# Nanobody design review: a DUF2470 domain-containing protein

The target is a DUF2470 domain-containing protein from Cyanobacteriota.

Target sequence: MADPLTPAISDRICKHMNDDHAEAIALYARALGQQPEATAATMLRIDAQGMDLEAQVNGDTVPLRIAFDHELADSEDAHQTLIALVKQARASLTSA

Starting nanobody, numbered sequentially along the chain: QVQLQESGGGLVQPGGSLRLSCAASGFTISDFIMSWVRQAPGEGREWVSYIFVSTDRKYYADSVKGRFTIARDNVKNTLYLLMDSLKSDDTAVYYCARYPVYVASGRPRNGITVWGQGTQVTVSS

Co-folded model of the target and the binder:
């Protein structure tokens, strides 16, 4: 069942992404957040308009806000959007 | 023109308190990530605190957690750093910063961070 993007649902999504998909978050920071030297990143929050990340860049902490290209309808849309964004991030980094 | 102007620095004894201000012009802080970053003599910049202003979510470096508070006044378009229990290690130039918002549609927009001029904080007995 799809849930609205409340703070509680955001925390659940972030925990899942941080625990199980850490590589994807680093790719978001590198490709979508213009941090090509980022070695790691943590998802802090997701809402209907975007997501908040914290990236590790050359031993420093860099916060990032990445806006989505649409307003997310619910948690299912969030998951589909995040899957699409990892594909986009990989393509962006290999298109040199 | 987008500008950040810090103020409130000075000389203080260990254990003392200061409030730093960062007046923003040319943009509305409520739409951005705002932060305080410091630089001690001969060192690189070290983040101190940041706030996602739209949600009021606040984060602190371990070295300042429990002693420093980031705050904002949207009406005055001003960011604050309330510093308590100051230590000699807190001596630095403190900068206010606005981070850009990136767009996930494949191209970032306004991809530069805006910095203030800095304000000196000196903690000395």

All structures and effects on binding described here are computed predictions, not measurements.

## Y102W

Y102W, in CDR3, ranks higher than the starting nanobody and becomes the working design. Both Tyr102 and Trp102 lie against target Gly33 and Gln34 and pair their backbone with that of target Arg65 and Ala67. Tryptophan gives up contact with target Leu64 but adds a hydrogen bond to the Gly33 backbone, a possible source of the gain. Elsewhere, binder Thr55 loses contact with target Arg45.

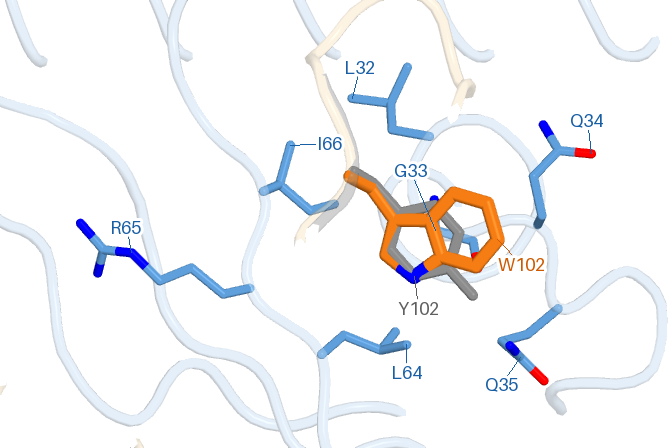
Y102W, with the old side chain in gray, the new one in orange, and target residues including Gly33, Gln34 and Leu64 in blue. In every panel, a dashed line is a polar contact in that particular model; the text counts only contacts that most of the models share.

## Y99W

The predicted effect of Y99W is negative, so the working design keeps Tyr99. Either ring at this CDR3 position rests on target Val62 and Pro63, and binder Thr55 regains contact with target Arg45. The larger ring finds no new partner, but the contacts do not explain why it does worse.

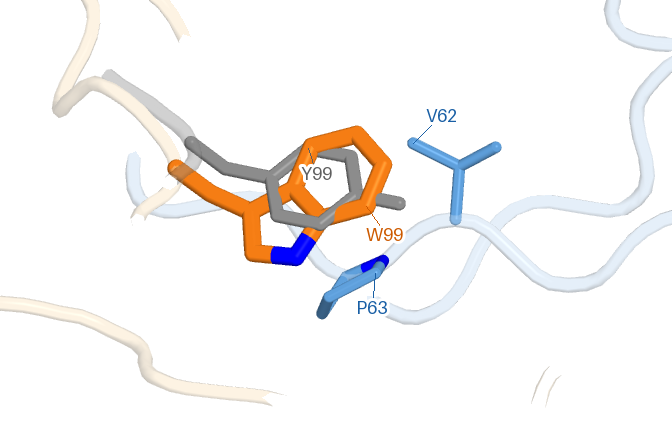
Y99W beside target Val62 and Pro63.

## I33W

With I33W in CDR1, the modelled interaction gets much weaker, and the substitution is dropped. Ile33 lies along target Pro63, Leu64 and Arg65. Tryptophan keeps only Pro63 from that stretch, reaching instead to target Leu44 and Asp52 and hydrogen bonding to the latter. Binder Phe52 loses those same partners, and binder Trp47 loses its hydrogen bond to target Thr61. The indole appears to gain its contacts at its neighbors' expense.

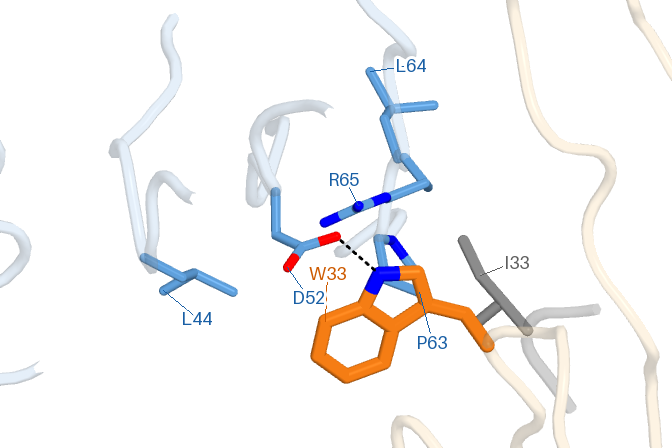
I33W with target Leu44, Asp52, Pro63, Leu64 and Arg65.

## R57N/Y99W/V103R

R57N/Y99W/V103R is computed to be favorable, and all three substitutions enter the working design. In CDR2, Asn57 still touches target Arg45, without the like charge that Arg57 placed beside it. In CDR3, Trp99 stays on target Val62 and Pro63, while Arg103, like the valine it replaces, only grazes the target. Binder Trp102 picks up target Ile66, and binder Phe52 loses target Pro63.

Relief of charge repulsion is a plausible reason, but no single substitution can be credited. Y99W was unfavorable alone, so its companions may outweigh or alter its effect.

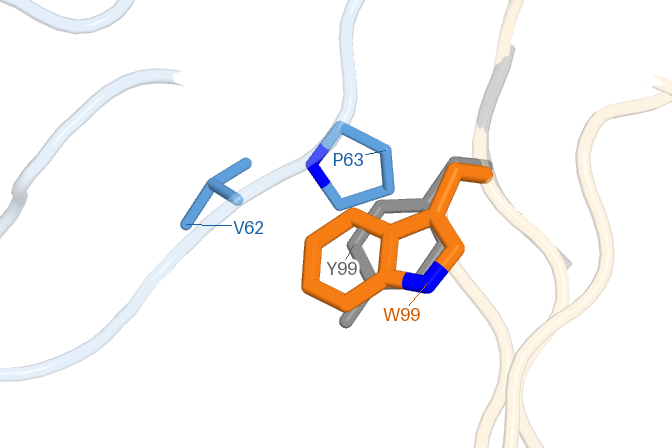
The Y99W substitution of R57N/Y99W/V103R, with target Val62 and Pro63.

## V101D

V101D ranks far lower and is not kept. Valine and aspartate at this CDR3 position both contact target Arg65, but the acid forms no salt bridge with it, and binder Ile33 loses its own contact there. New hydrogen bonds from binder Asn57 to target Arg45 and Asp52, and from binder Tyr59 to Arg45, do not compensate. A likely cost is stripping water from a carboxylate without pairing its charge well.

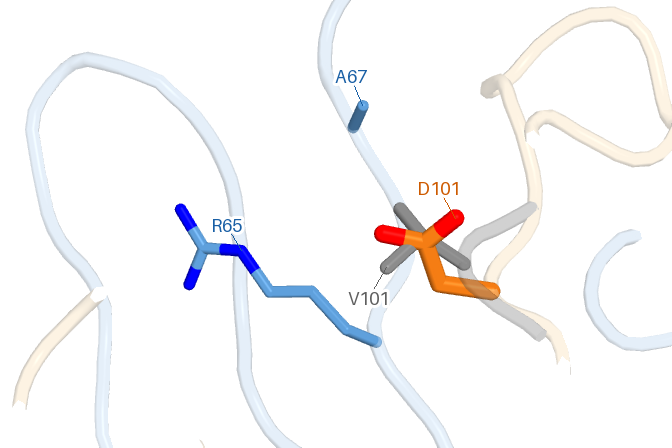
V101D beside target Arg65 and Ala67.

## I33H

I33H has a strongly negative predicted effect, so Ile33 stays. Histidine touches target Arg65 but loses Pro63 and Leu64, and the hydrogen bond from binder Trp47 to target Thr61 disappears again. Taken with I33W, this suggests that the site suits a branched aliphatic side chain better than a flat ring.

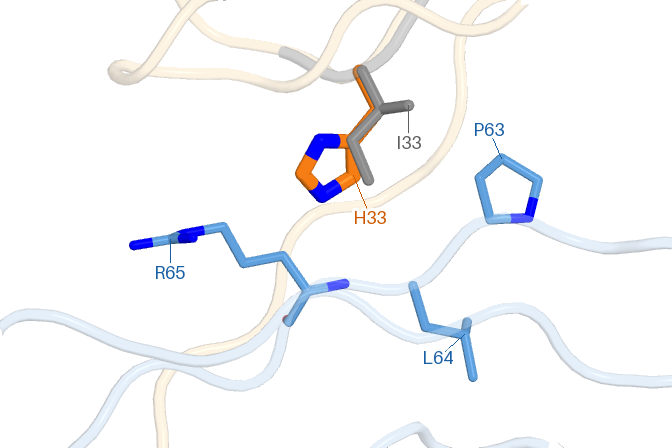
I33H with target Pro63, Leu64 and Arg65.

## W102E

The modelled interaction is about as strong with W102E, and the working design retains Trp102. Glutamate loses the hydrogen bond to target Gly33 and the contact with target Ile66. It still lies against Gly33 and Gln34 and preserves the backbone pairing with target Arg65 and Ala67, while binder Asn57 and Tyr59 gain hydrogen bonds to target Arg45. Such a different side chain may be tolerated because much of this position's contribution comes from its backbone.

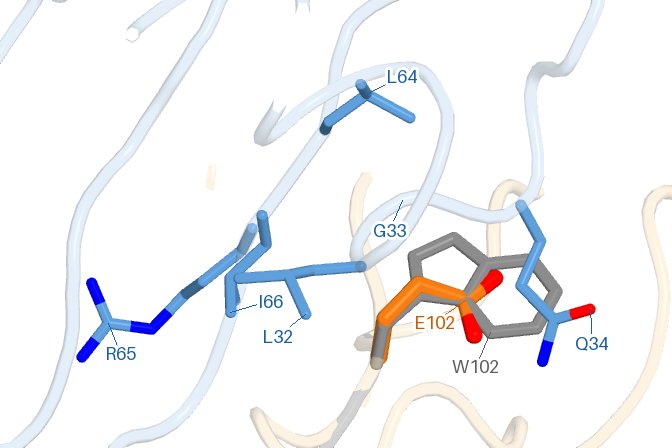
W102E with target Gly33, Gln34, Arg65 and Ile66.

## Y50Q

Y50Q, in CDR2, is computed to be highly unfavorable and is set aside. Tyr50 lies against target Leu44 and Pro63 and hydrogen bonds to target Glu54. The variant cannot be placed reliably on the target, so its contacts are unknown. Glutamine can also form hydrogen bonds, but presumably lacks the reach and broad packing surface of tyrosine.

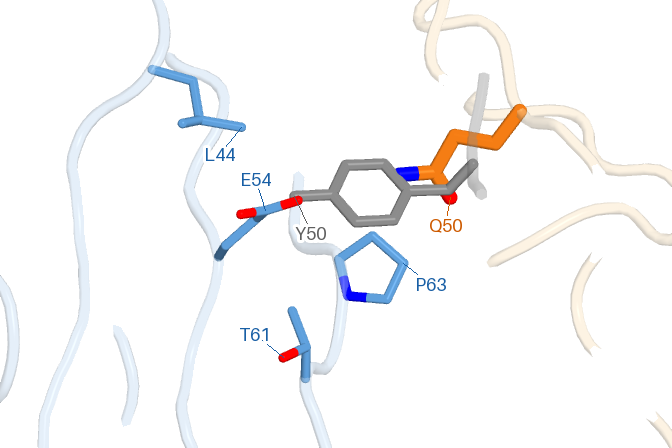
Y50Q with target Leu44, Glu54, Thr61 and Pro63.

## W99Y/A104S

W99Y/A104S ranks about level with the working design, which stays as it is. Tyr99 covers target Val62 and Pro63 as tryptophan does. Farther along CDR3, Ser104 repeats alanine's main-chain hydrogen bonds to target Ala67 and Gln88, and its hydroxyl adds no evident interaction. The unchanged contacts fit the neutral result.

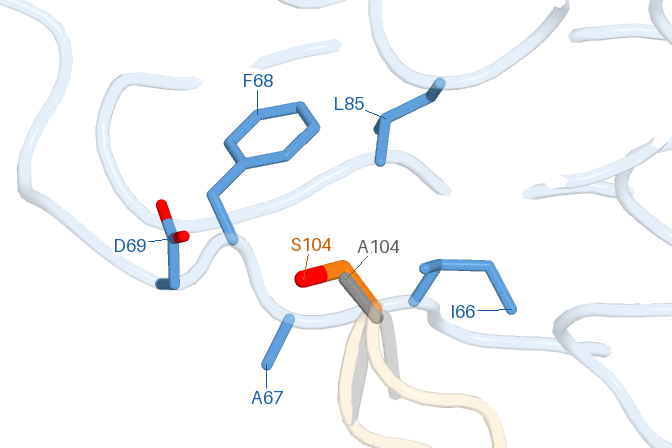
The A104S substitution of W99Y/A104S, with target Ala67, Asp69 and Leu85.

## N57R/G106Y

The modelled interaction gets far weaker with N57R/G106Y, and neither substitution is kept. Arg57 forms salt bridges with target Asp47 and Asp52 that asparagine cannot, but also brings its charge near target Arg45 and Arg65. In CDR3, Tyr106 loses glycine's backbone hydrogen bond to target Gln34 and finds no lasting contact. Repulsion, the loss of glycine's flexibility, or both may be responsible.

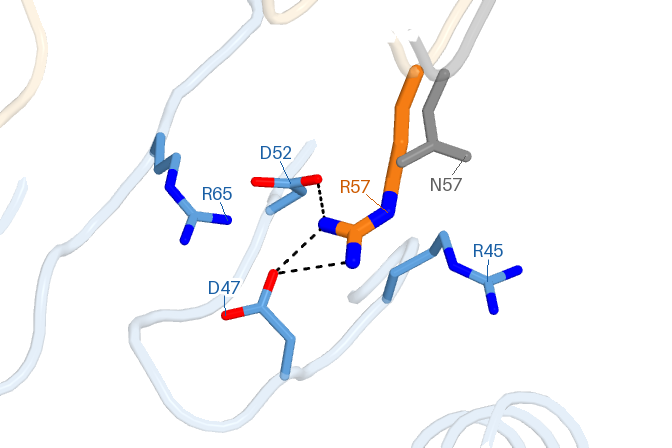
The N57R substitution of N57R/G106Y, with target Arg45, Asp47, Asp52 and Arg65.

## F52Y/W102L

F52Y/W102L ranks much lower and is discarded. No dependable model of this complex emerges. In the working design, Phe52 of CDR2 sits among target Leu44, Asp52, Leu64 and Arg65, where an added hydroxyl might fit poorly. Leu102 lacks the side-chain donor that tryptophan can offer target Gly33. The tolerance of W102E casts more suspicion on F52Y, although that substitution is not tested alone.

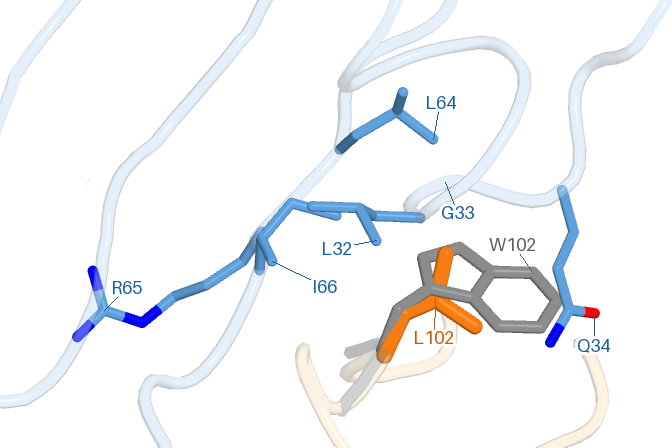
The W102L substitution of F52Y/W102L, with target Gly33, Gln34 and Ile66.

## N57W/V101W

For N57W/V101W the predicted effect is negative, leaving Asn57 and Val101 in place. Each tryptophan contacts the same target residue as its smaller predecessor: Arg45 for position 57 and Arg65 for position 101. Indole rings can stack well on arginine, but here the added bulk brings no new partners. The contacts do not reveal which substitution carries the cost.

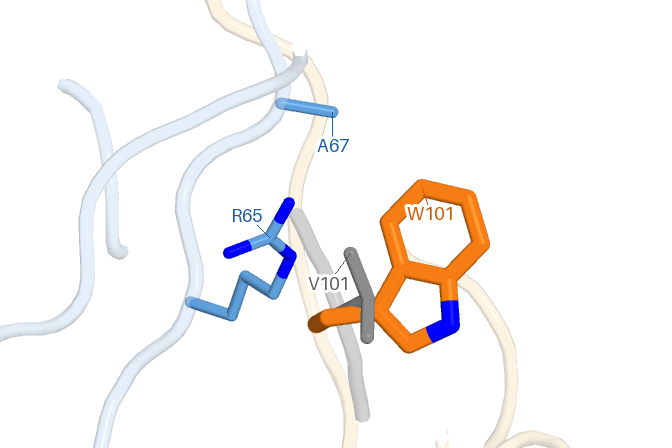
The V101W substitution of N57W/V101W, with target Arg65 and Ala67.

## S54G/A104P

S54G/A104P makes the modelled interaction stronger, and both substitutions join the working design. Proline has no amide hydrogen, and alanine's backbone hydrogen bond with target Ala67 is lost. In exchange, Pro104 nestles against target Ala67 and Leu85 while keeping the backbone bond to target Gln88. This packing, perhaps with a stiffer CDR3, could explain the gain. Position 54 in CDR2 has no persistent target contact as either residue, though glycine may help indirectly.

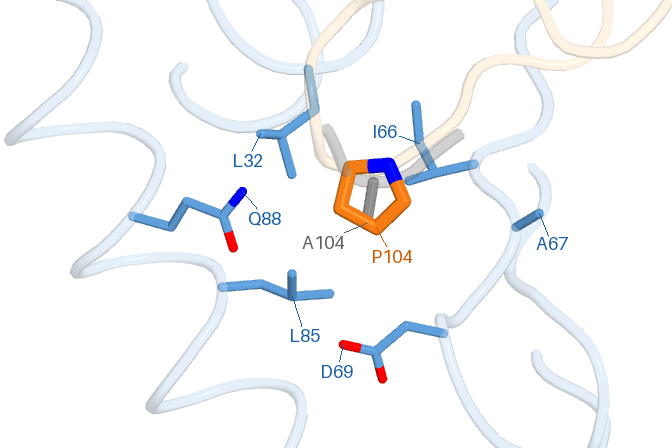
The A104P substitution of S54G/A104P, with target Ala67, Leu85 and Gln88.

## N110D

N110D is computed to be unfavorable and is not carried forward. Neither asparagine nor aspartate at this CDR3 position engages the target consistently, although binder Phe52 loses contact with target Arg65. The effect seems indirect, and its cause is unclear.

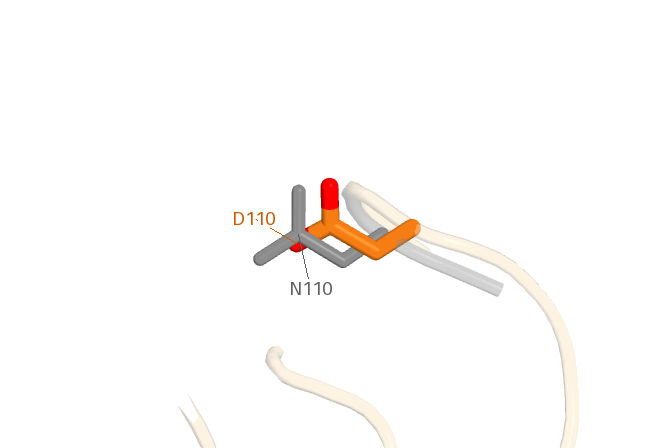
N110D, with no target residue near enough to be drawn.

## G106K

With G106K the design ranks far lower, so glycine remains. Gly106 only brushes target Ala31, Leu32 and Gln34, and lysine makes no stable contact. Nearby, binder Pro104 trades target Ala67 for Leu32 and Ile66. As the variant containing G106Y also fared badly, the loop may depend on glycine's small size or backbone freedom.

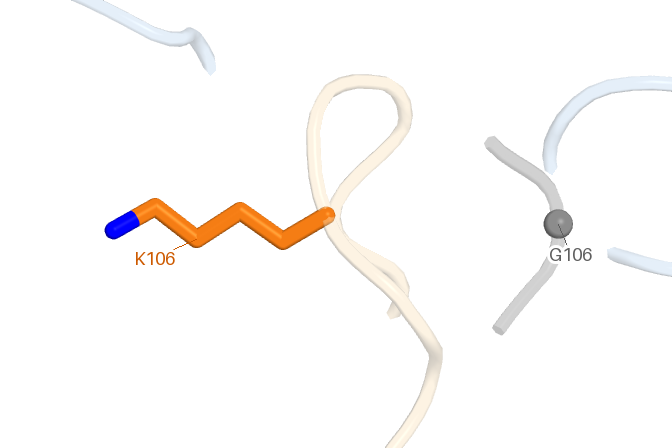
G106K, with the old binder laid onto the new pose and no target residue near enough to be drawn.

## W99Y/W102Y/T113D

The predicted effect of W99Y/W102Y/T113D is strongly negative, and none of these CDR3 substitutions is adopted. Tyr99 keeps target Pro63 but loses Val62. Tyr102 preserves the backbone pairing, loses the hydrogen bond to target Gly33, and exchanges target Ile66 for Leu64. Position 113 has no sustained target contact before or after. These modest changes do not readily account for so large a drop.

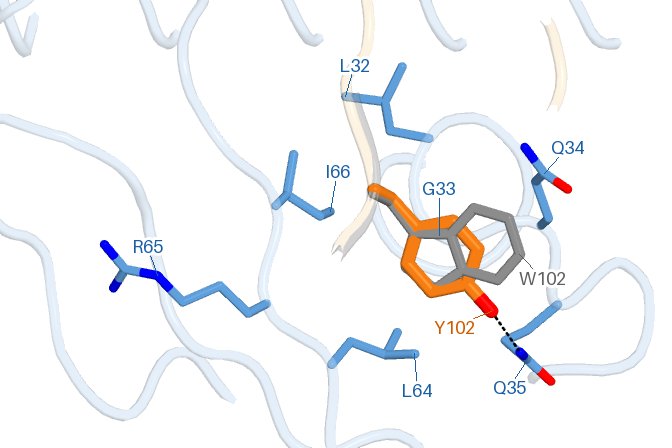
The W102Y substitution of W99Y/W102Y/T113D, with target Gly33, Gln34, Leu64 and Ile66.

## Y59L/V101E/P104L

Y59L/V101E/P104L is computed to be very unfavorable, and the working design is unchanged. The variant's placement is too uncertain to assign contacts. It alters separate patches at once: binder Tyr59 of CDR2 on target Leu44, Val101 on target Arg65, and Pro104 on target Ala67 and Leu85. The acid at position 101 recalls V101D, but any of the substitutions could contribute.

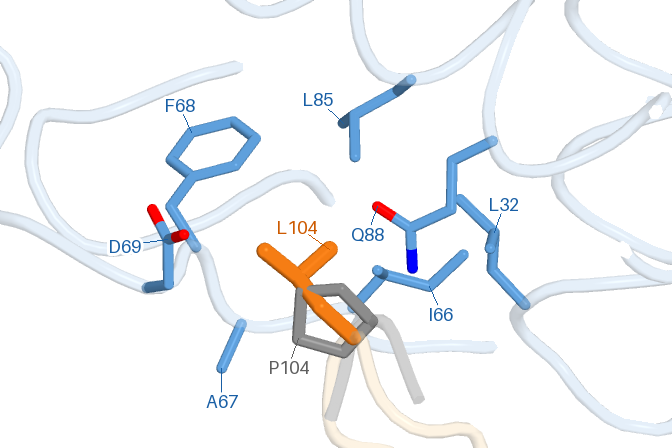
The P104L substitution of Y59L/V101E/P104L, with target Ala67, Leu85 and Gln88.

## W102Y

On its own, W102Y has an essentially neutral predicted effect, and Trp102 is retained. Tyrosine loses the hydrogen bond to target Gly33 and the contact with Ile66, but still rests on Gly33 and Gln34 and keeps the backbone pairing. Binder Pro104 gains contact with target Asp69.

Tryptophan's earlier advantage therefore seems to depend on the surrounding sequence. The drop with W99Y/W102Y/T113D probably arises from the other substitutions or from the combination.

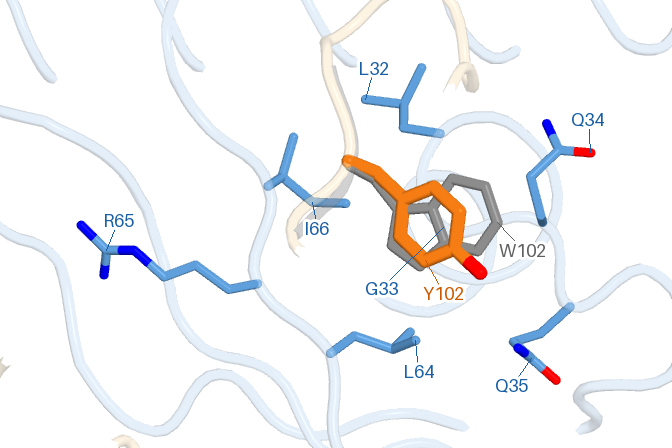
W102Y with target Gly33, Gln34, Arg65 and Ile66.

## The design with S54G/R57N/Y99W/Y102W/V103R/A104P

The last working design is the best overall. It ranks far higher than the starting nanobody, and its interface is predicted with confidence.

Final sequence: QVQLQESGGGLVQPGGSLRLSCAASGFTISDFIMSWVRQAPGEGREWVSYIFVGTDNKYYADSVKGRFTIARDNVKNTLYLLMDSLKSDDTAVYYCARWPVWRPSGRPRNGITVWGQGTQVTVSS

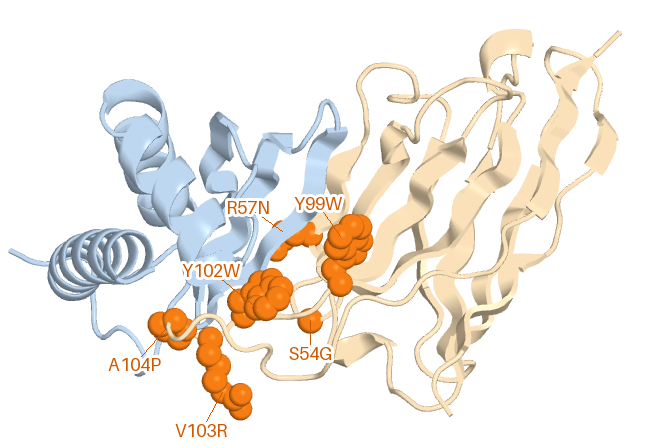
The whole final complex, with the target in pale blue, the binder in pale orange, and side chains that differ from the start as orange spheres.

## What the predictions favor

The predictions favor nonpolar and aromatic side chains over the target strands that carry Leu44 and Val62 through Arg65. On the binder, this means compact aliphatic residues at Ile33 and Val101, a ring that also hydrogen bonds to target Glu54 at Tyr50, and probably the rings of Phe52 and Tyr59, which were changed only in combination. Framework Trp47 adds a hydrogen bond to target Thr61. An aromatic residue at position 99 covers target Pro63, with no consistent advantage for tryptophan or tyrosine. Neutral Asn57 appears to suit the spot beside target Arg45.

In CDR3, the favored designs pair the backbone of position 102 with target Arg65 and Ala67, an arrangement that accepts tryptophan, tyrosine or glutamate. The best also places Pro104 against target Ala67 and the helix residue Leu85, and keeps Gly106.

The predictions argue against aromatic rings at binder position 33, glutamine at 50, acids at 101 and large side chains at 106. Aspartate is also disfavored at 110, and possibly at 113, despite the lack of steady target contact there. New hydrogen bonds or salt bridges are a poor guide by themselves, since several variants gain them and still rank far lower.